# Antibody Fv substitutions against a RelE/ParE family toxin

The target was a bacterial type II toxin-antitoxin system RelE/ParE family toxin.

Target sequence (residues written without a prefix): MKLVIVPPALAELQDAADHYALQGGIKLGADFVAEFERVANLLLTIPQLGSPAHGARRYFMSKFPYCVIYQVIPDEVRILAVAHQRRRPGYWRGRNTKI

Starting Fv (heavy chain H: and light chain L:, each numbered sequentially): VH: DVQLQESGPSLVKPSQTLSLTCSVTGDSTTINWWSWIRKFPGNRLEYMGFVLSNGTTLYNPSLKSRISITRDTSKNQYYLDLNSVTTEDTATYYCANYLLPYWGQGTLVTVSA VL: DIVLTQSPATLSVTPGNSVSLSCRASQSVGKRLHWYQQKSHESPRLLIKYATTRFSGIPSRFSGSGSGTDFTLSINSVETEDFGMYFCQQFNSDHATFGGGTKLEIK

The predicted pose of the binder on its target:
């Protein structure tokens, strides 16, 4: 089982990490990335853990107001978005191509 | 996997500017937080500074007057400029990811007349 | 700056024996402390992140403990490939710092 992060999701992850680093110090940005890594590893172990969301799955991060939007395909967890809770649900829909 | 390669001169004269390039290649799921670290003779390690994904830099206060970290994201290259060097700047210079275990091989730079 | 003091400076050990390396911070860093290994002619290798979490691919004989100001890297049954320098590094402040290192050498 491998992890793939699509380019728009990687950009969102980077933007969030930078945001927290500038708002709460570098340690907070590092903590955000560590929490994302914890979630990603959890989803690699238990891919069905997230709930269905607009043709993909969603898992909320416990320490930050973000969720991870992903899809499960053979031997892969594909991260489609790292989305702030205030974003319009389903805005990432064009990122999952054919299953 | 990510590969990092430092390049630049191995010998720099006192009072000149030390300039190094870090080339980042390979498939990556990593955050673009890139740092410069140096190891002095005697095995002391020092963070020099780093750049966030958006280009914001954070420098070691002891170097702030002499250091510049810049980037060219289209080439995936990161640059170190250290002005007004002295023999005390002789060290092995590494580029590395701030958050993850991706380090370059290091390049020894000697500052000598 | 947050000063990290590593002790001992040099630790001589016979392969097969277990060792503990100390890192003490001048002020609390919580768990924001990493352990690195650097062998001769190599780049530093991350062993332990966030004081206690072993990095992927690191042998289980390496473990980290502690929080706040006092941290320990333990190596159970040292192997010949384990000799080299060990550094702790904090990232609790915006200016990350390293400890002075512990040299692990064959007795």
């Amino acid at each position: 089982m491998k992890l793939v992060i699509v380019p728009p999701a990687l950009a969102e992850l980077q933007d969030a990490a930078d945001h927290y680093a500038l708002q709460g110090g570098i340690k907070l940005g590092a903590d955000f990335v560590a929490e994302f890594e914890r979630v990603a590893n959890l989803l690699l172990t238990i891919p069905q853990l997230g709930s269905p969301a607009h043709g993909a799955r969603r898992y909320f991060m416990s320490k930050f107001p973000y969720c991870v939007i992903y899809q499960v395909i053979p031997d892969e967890v594909r991260i489609l978005a790292v989305a702030h809770q205030r974003r319009r649900p389903g805005y990432w829909r064009g990122r999952n191509t054919k299953i | 996997d990510v590969q990092l390669q430092e390049s630049g001169p191995s010998l720099v004269k006192p009072s000149q500017t030390l300039s190094l390039t870090c080339s980042v290649t390979g498939d990556s799921t990593t955050i673009n937080w890139w740092s410069w670290i140096r190891k002095f003779p005697g095995n002391r390690l020092e963070y020099m500074g780093f750049v966030l994904s958006n280009g914001t830099t954070l420098y070691n206060p002891s170097l702030k007057s002499r250091i510049s970290i810049t980037r060219d994201t289209s080439k995936n290259q990161y640059y170190l400029d250290l002005n007004s060097v002295t023999t005390e700047d002789t060290a092995t210079y590494y580029c590395a990811n701030y958050l993850l275990p991706y380090w370059g091989q290091g390049t020894l730079v000697t500052v000598s007349a | 700056d947050i000063v990290l003091t590593q002790s001992p400076a040099t630790l001589s050990v016979t392969p097969g024996n277990s060792v503990s390396l100390s890192c003490r911070a001048s002020q609390s860093v919580g768990k924001r402390l990493h352990w690195y290994q650097q062998k001769s002619h190599e780049s530093p290798r991350l062993l332990i992140k966030y004081a206690t979490t072993r990095f992927s691919g690191i042998p289980s004989r390496f473990s980290g403990s502690g929080s706040g100001t006092d941290f320990t890297l333990s190596i159970n049954s040292v192997e010949t490939e384990d000799f080299g320098m060990y550094f702790c590094q904090q990232f609790n402040s915006d200016h990350a710092t390293f400890g002075g290192g512990t040299k692990l050498e064959i007795k």

All structures and binding effects described here were computed, not measured in a laboratory.

Step 1. H:L52N + H:L58I + L:R32K. In CDR-H2, H:Leu52 had rested against Asp18, Ala21 and Leu22, and H:Leu58 against Ile26. L:Arg32 in CDR-L1 had formed a salt bridge with Asp31, close to the like-charged Lys27. According to the prediction, the variant held the target far less well. H:Ile58 and L:Lys32 preserved the Ile26 contact and the salt bridge, but H:Asn52 only grazed the target and L:Tyr50 lost a hydrogen bond to Asp31. Losing leucine's nonpolar cover may have contributed.

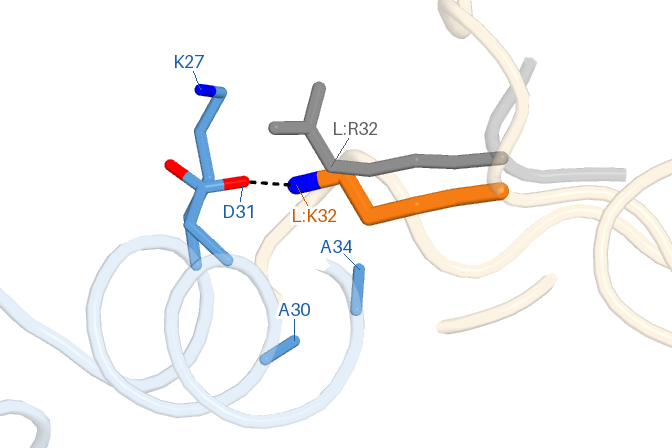
L:R32K near target Lys27, Ala30, Asp31 and Ala34, with the old binder laid onto the new pose, the old side chain gray, the new one orange and target residues blue. Each close-up shows one of several predicted models, with close polar atoms joined by dashes; the text goes by what most predictions agree on, which may be fewer bonds.

Step 2. L:F91W. L:Phe91 in CDR-L3 had lain against Ala30. Benchmarked against the parent sequence, this variant ranked far lower for predicted binding. The tryptophan left Ala30 and only brushed Ile26 and Lys27, and L:Tyr50 again lost its bond to Asp31. The larger ring probably did not fit the space beside the target helix.

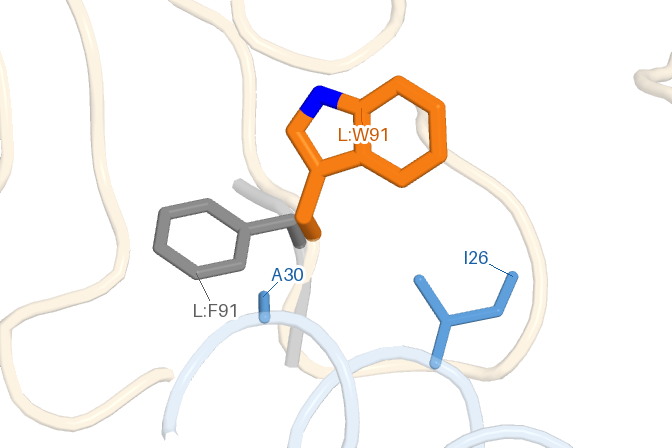
L:F91W with target Ile26 and Ala30.

Step 3. H:Y98N + L:K49R + L:F91L. H:Tyr98 in CDR-H3 had contacted Ile26, the framework residue L:Lys49 had paired with Glu37, and L:Phe91 had covered Ala30. Predicted binding versus the parent sequence was much weaker. L:Arg49 kept the salt bridge, but H:Asn98 and L:Leu91 hardly reached the target. Removing both aromatic rings likely left the nonpolar patch at Ile26 and Ala30 poorly filled.

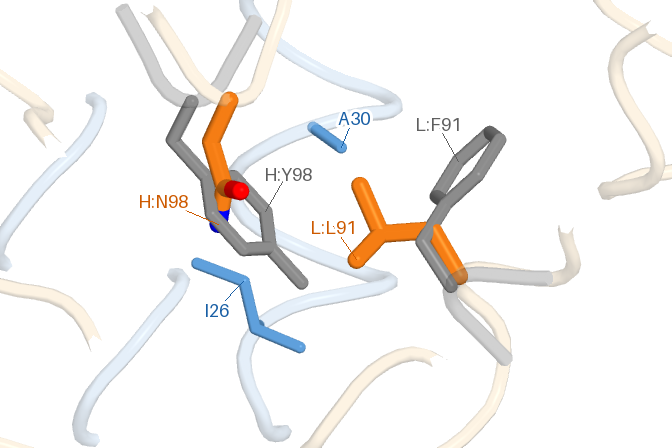
L:F91L and H:Y98N with target Ile26 and Ala30.

Step 4. H:N32Y. H:Asn32 in CDR-H1 had hydrogen-bonded to Gln14, both through backbone and through side chain. Swapping in tyrosine left the Fv a weaker predicted binder. The ring leaned on Gln14 without hydrogen bonding, which suggested that a small amide suited this glutamine better than bulk did.

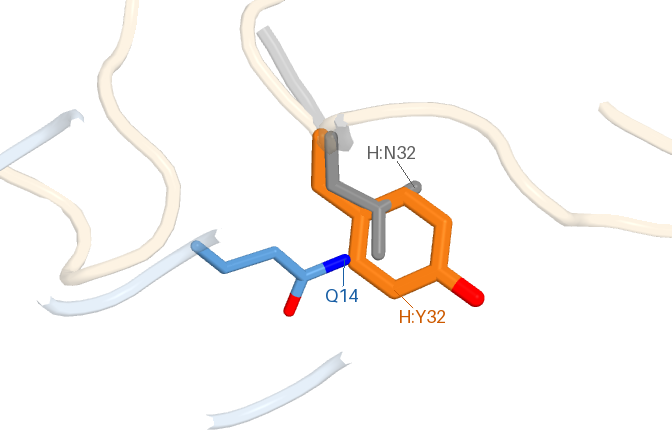
H:N32Y with target Gln14.

Step 5. H:S28D + H:I31A + H:S53Q. H:Ser28 had skimmed Leu10, while H:Ile31 had nestled against Leu13, Gln14 and Val33. H:Ser53 had touched Gln14 and made a backbone hydrogen bond to Asp18. The computed binding outlook was strongly negative. The complex could not be placed reliably, so its contacts offered no explanation. Shortening the nonpolar H:Ile31 was one plausible cause.

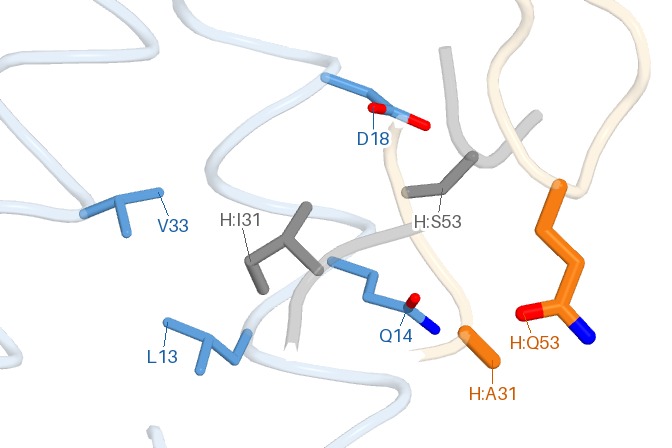
H:I31A and H:S53Q with target Leu13, Gln14, Asp18 and Val33, the variant laid onto the earlier design's pose.

Step 6. H:T29M + H:I31H + L:N92Y. H:Thr29 had met Ile5 on a target strand, H:Ile31 had spanned Leu13, Gln14 and Val33, and L:Asn92 had grazed Lys27. The prediction made this variant worse at holding the target. H:Met29 left Ile5, H:His31 retained only Val33, and L:Tyr92 settled against Lys27. H:Thr30 reached Leu13 and Phe36, but H:Leu99 lost Val33. A polar ring may have been a poor replacement for isoleucine on this largely nonpolar surface.

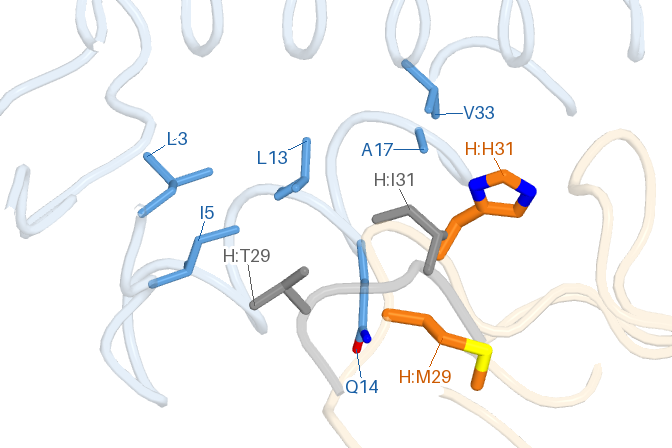
H:I31H and H:T29M with target Ile5, Leu13, Gln14 and Val33.

Step 7. H:L100E + L:R32M. H:Leu100 had made marginal contact with Glu37, and L:Arg32 had bridged to Asp31. Against the parent sequence, the variant ranked lower for computed binding. H:Glu100 found no stable partner, perhaps repelled by Glu37. L:Met32 lay on Ala30 and Ala34, while L:Tyr50 lost its Asp31 bond and L:Asp94 lost Ile26. Depriving Asp31 of polar partners was a likely cost.

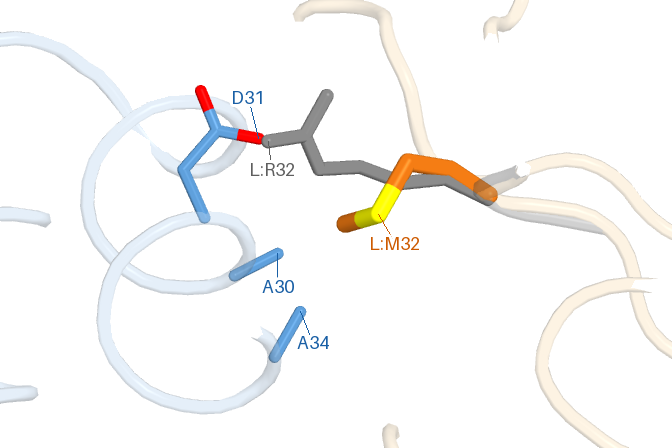
L:R32M with target Ala30, Asp31 and Ala34, the old binder laid onto the new pose.

Step 8. H:T29V + H:S53Q. H:Thr29 had contacted Ile5, and H:Ser53 had engaged Gln14 and Asp18. Modelled binding was weaker than for the parent sequence. H:Val29 only skimmed Ile5 and Leu10. H:Gln53 reproduced the serine's contacts, although neighboring H:Asn54 sat less closely against Asp18. These small shifts did not clearly explain the decline.

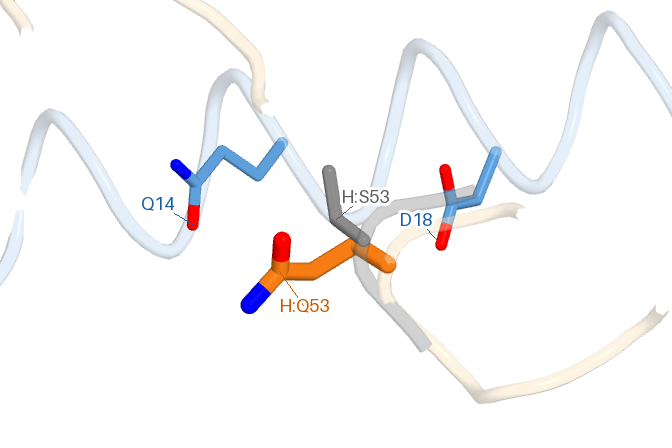
H:S53Q with target Gln14 and Asp18.

Step 9. H:L58Y + L:R32H. H:Leu58 had rested on Ile26, and L:Arg32 had paired with Asp31 while crowding Lys27. Swapping in this pair gave a stronger predicted binder, which became the parent sequence. H:Tyr58 stayed on Ile26. L:His32 lay against Lys27 and hydrogen-bonded to Asp31, and L:Asn92 gained a hydrogen bond to Lys27. A mostly neutral histidine could have satisfied Asp31 without repelling the lysine, though the tyrosine's broader face may also have helped.

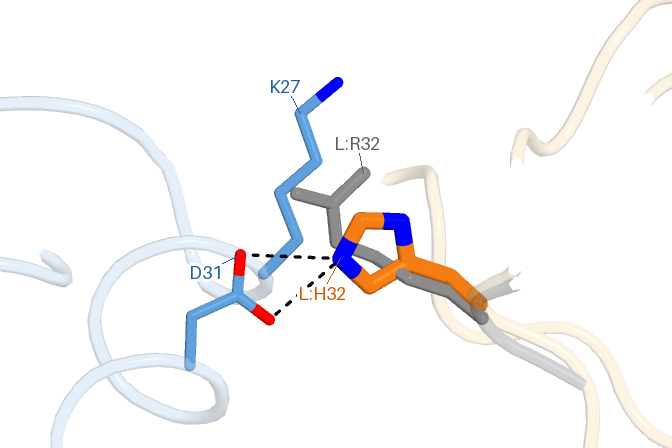
L:R32H with target Lys27 and Asp31.

Step 10. H:T30R + H:N32L + L:H32N. H:Thr30 had brushed Leu10 and Gln14, H:Asn32 had bonded to Gln14, and L:His32 had engaged Lys27 and Asp31. The predicted outlook for binding was sharply negative. H:Arg30 only grazed Leu3, and H:Leu32 took over Leu13, Gln14 and Val33 from H:Ile31. L:Asn32 scarcely reached Lys27 or Asp31. Losing hydrogen bonds to both Gln14 and Asp31 probably mattered.

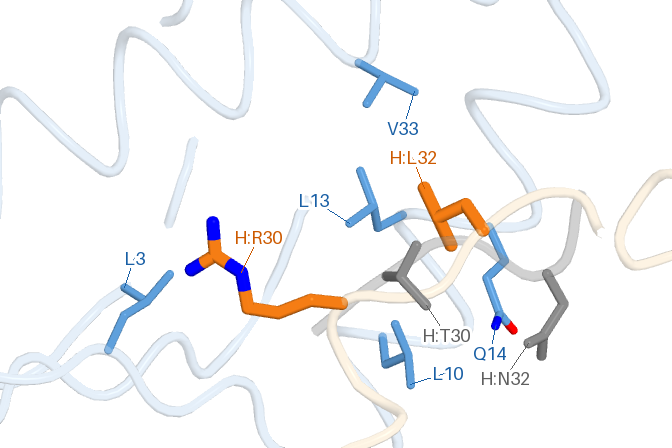
H:N32L and H:T30R with target Leu3, Leu10, Leu13, Gln14 and Val33.

Step 11. H:T29A + H:Y58N. H:Thr29 had touched Ile5, and H:Tyr58 had covered Ile26. According to the prediction, the variant held the target less well. Neither new residue kept a lasting contact, and the backbone bond to Gln14 passed from H:Asn32 to H:Thr30. Asparagine was probably too short and polar to cover Ile26, though its effect was not isolated.

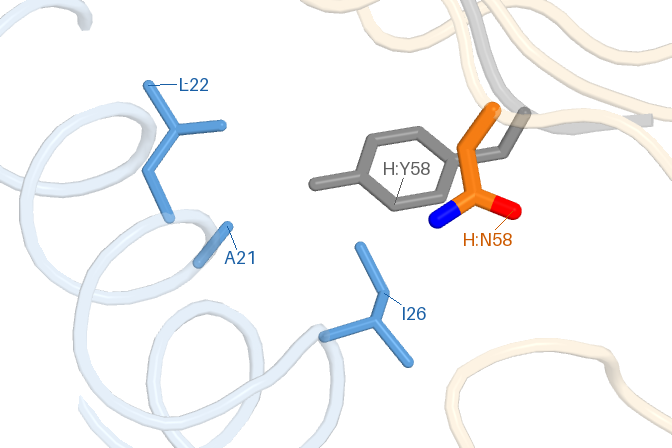
H:Y58N with target Ala21, Leu22 and Ile26.

Step 12. H:S53Y. H:Ser53 had sat against Gln14, with a backbone hydrogen bond to Asp18. Benchmarked against the parent sequence, the variant ranked higher for predicted binding and was carried forward. Tyrosine kept the same partners, so the contacts alone did not explain the gain. Its flat ring may have covered more of the helix surface around Gln14.

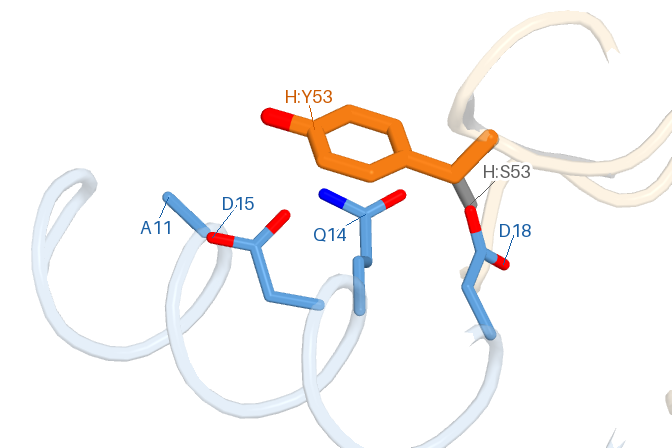
H:S53Y with target Ala11, Gln14, Asp15 and Asp18.

Step 13. H:T29S. H:Thr29 had leaned on Ile5. Predicted binding was about equivalent to that of the parent sequence, which was retained. Serine made only glancing contact with Ile5 and Leu10, and H:Asn54 gained a hydrogen bond to Asp18. The Ile5 contact apparently counted for little, or the new bond offset its loss.

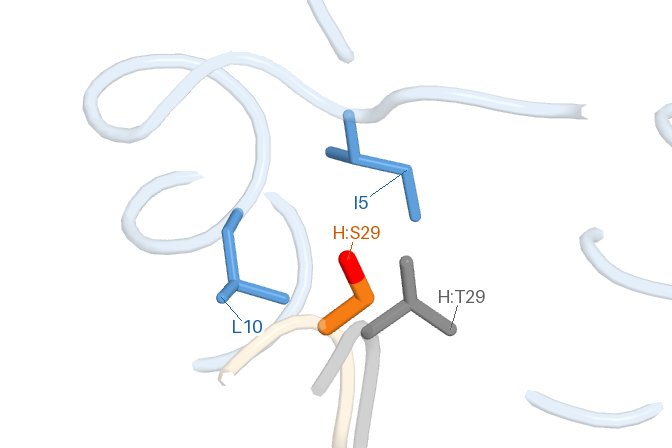
H:T29S with target Ile5 and Leu10.

Step 14. H:N32V + H:L52V. H:Asn32 had bonded to Gln14, and H:Leu52 had lain across Asp18 and Leu22. Swapping in the valines left a much weaker predicted binder. H:Val32 had no consistent contact, H:Val52 reached only Asp18, and H:Ile31 slipped off Gln14. As in steps 4 and 10, losing the asparagine's hydrogen bonds was a likely cause.

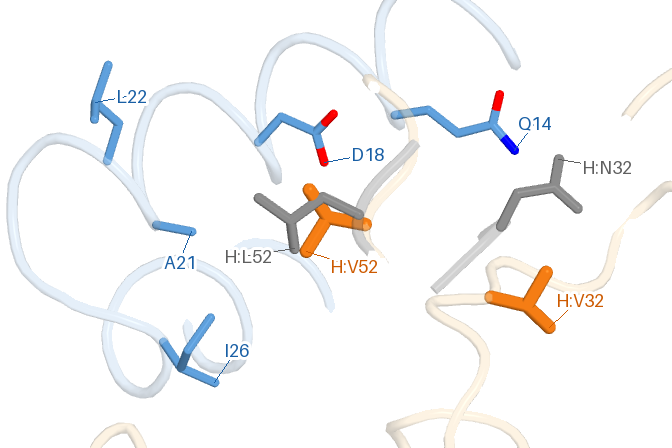
H:L52V and H:N32V with target Gln14, Asp18, Ala21 and Leu22.

Step 15. H:W33L + H:Y53G. H:Trp33 in CDR-H1 had covered Ala17, Ala21 and Gly29 and hydrogen-bonded to Asp18. H:Tyr53 had engaged Gln14 and Asp18. The modelled binding outlook was strongly negative. H:Leu33 made no stable contact, H:Gly53 kept only the backbone bond, and H:Tyr58 lost Ile26. The small target residues probably left a hollow that tryptophan could fill and leucine could not, although losing the tyrosine may have added to the damage.

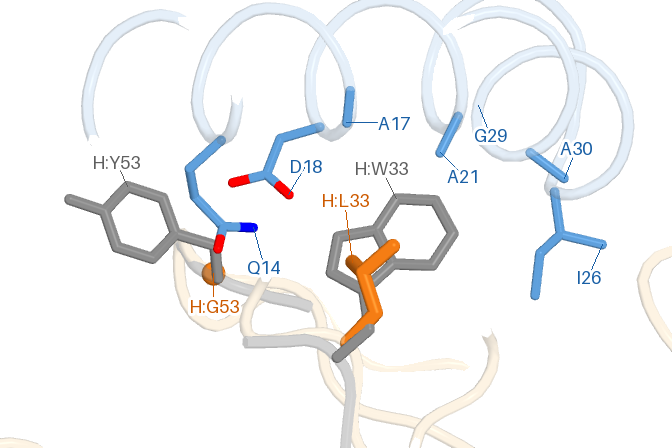
H:W33L and H:Y53G with target Gln14, Ala17, Asp18, Ala21 and Gly29.

Step 16. H:T29N + H:F50L + L:N92D. H:Thr29 had contacted Ile5, H:Phe50 had contacted Ile26, and L:Asn92 had hydrogen-bonded to Lys27. The prediction made this variant better at holding the target, and it became the parent sequence. H:Asn29 only skimmed Leu3 to Ile5 and Leu10, H:Leu50 stayed on Ile26, and L:Asp92 formed a salt bridge with Lys27. H:Trp33 gained Ile26 and H:Asn54 a hydrogen bond to Asp18, while H:Ile31 lost Val33 and H:Leu52 lost Leu22. The new charge pair was a plausible benefit, but was never tested alone.

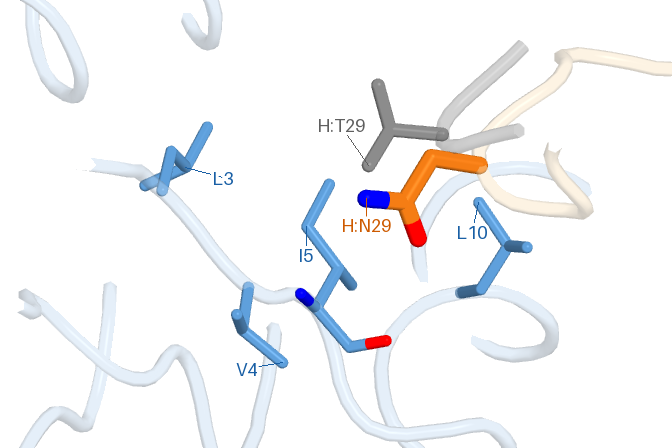
H:T29N with target Leu3, Val4, Ile5 and Leu10.

Step 17. H:T56E. H:Thr56 in CDR-H2 had grazed Leu22. The variant ranked about equally with the parent sequence for computed binding and was not adopted. Glutamate lay more closely against Leu22 but found no charged partner, so the added contact was probably worth little.

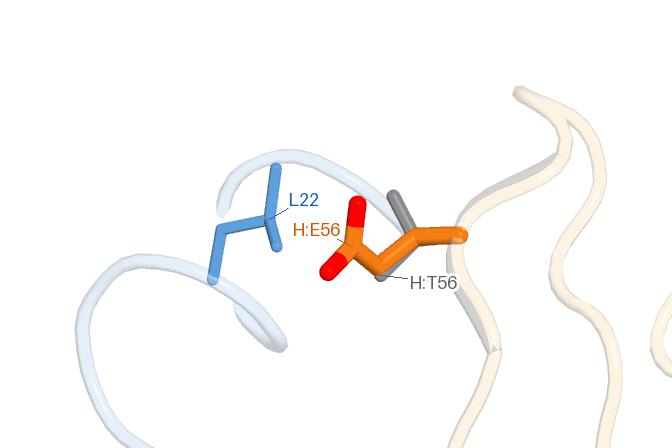
H:T56E with target Leu22.

Step 18. H:Y53S + H:Y58L + L:H32R restored the starting residues at these positions. H:Tyr53 had engaged Gln14 and Asp18, H:Tyr58 had covered Ile26, and L:His32 had bonded to Asp31 beside Lys27. Predicted binding versus the parent sequence was weaker. Serine and leucine kept the tyrosines' partners. Arginine regained the Asp31 salt bridge but again brought positive charge near Lys27, against which L:Asp92 now sat less closely. Renewed repulsion and the smaller side chains may both have contributed.

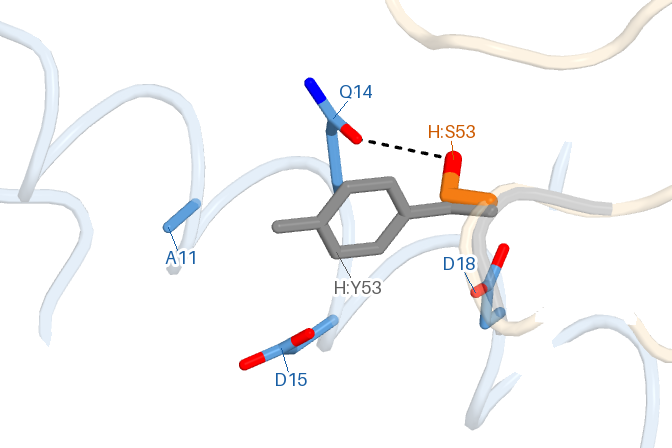
H:Y53S with target Ala11, Gln14, Asp15 and Asp18.

The best design was that of step 16, carrying H:T29N + H:F50L + H:S53Y + H:L58Y + L:R32H + L:N92D. It ranked far above the starting Fv for predicted binding, with a confidently modelled interface.

Final sequence: VH: DVQLQESGPSLVKPSQTLSLTCSVTGDSNTINWWSWIRKFPGNRLEYMGLVLYNGTTYYNPSLKSRISITRDTSKNQYYLDLNSVTTEDTATYYCANYLLPYWGQGTLVTVSA VL: DIVLTQSPATLSVTPGNSVSLSCRASQSVGKHLHWYQQKSHESPRLLIKYATTRFSGIPSRFSGSGSGTDFTLSINSVETEDFGMYFCQQFDSDHATFGGGTKLEIK

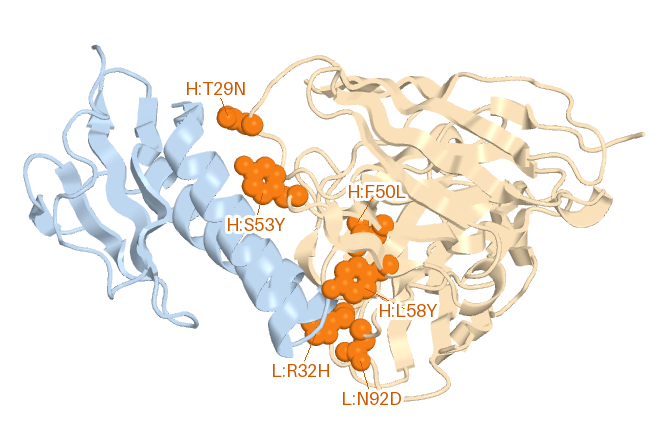
The whole final complex, with the target pale blue, the binder pale orange and side chains that differ from the start as orange spheres.

Along the target helix containing Gln14 and Asp18, the predictions favored a nonpolar H:Ile31 against Leu13, the amide of H:Asn32 for Gln14, and the large ring of H:Trp33 over Ala17, Ala21 and Gly29. Asp18 drew hydrogen bonds from H:Trp33, H:Tyr53 and H:Asn54, with H:Leu52 alongside. Ile26 suited a nonpolar and aromatic surround of H:Leu50, H:Tyr58 and H:Tyr98, edged by L:Asp94, while Ala30 suited L:Phe91 and H:Leu99. The target's charged residues favored an acid at L:92 for Lys27, hydrogen bonds from L:His32 and L:Tyr50 for Asp31, and a base at L:49 for Glu37.

The predictions disfavored replacing H:Asn32 with tyrosine or enlarging L:Phe91 to tryptophan. On evidence from combined substitutions, they also argued against shrinking H:Ile31, H:Trp33, H:Leu52 or H:Tyr98, placing positive charge beside Lys27, and leaving Asp31 without polar partners. The peripheral positions H:29 and H:56 appeared more tolerant.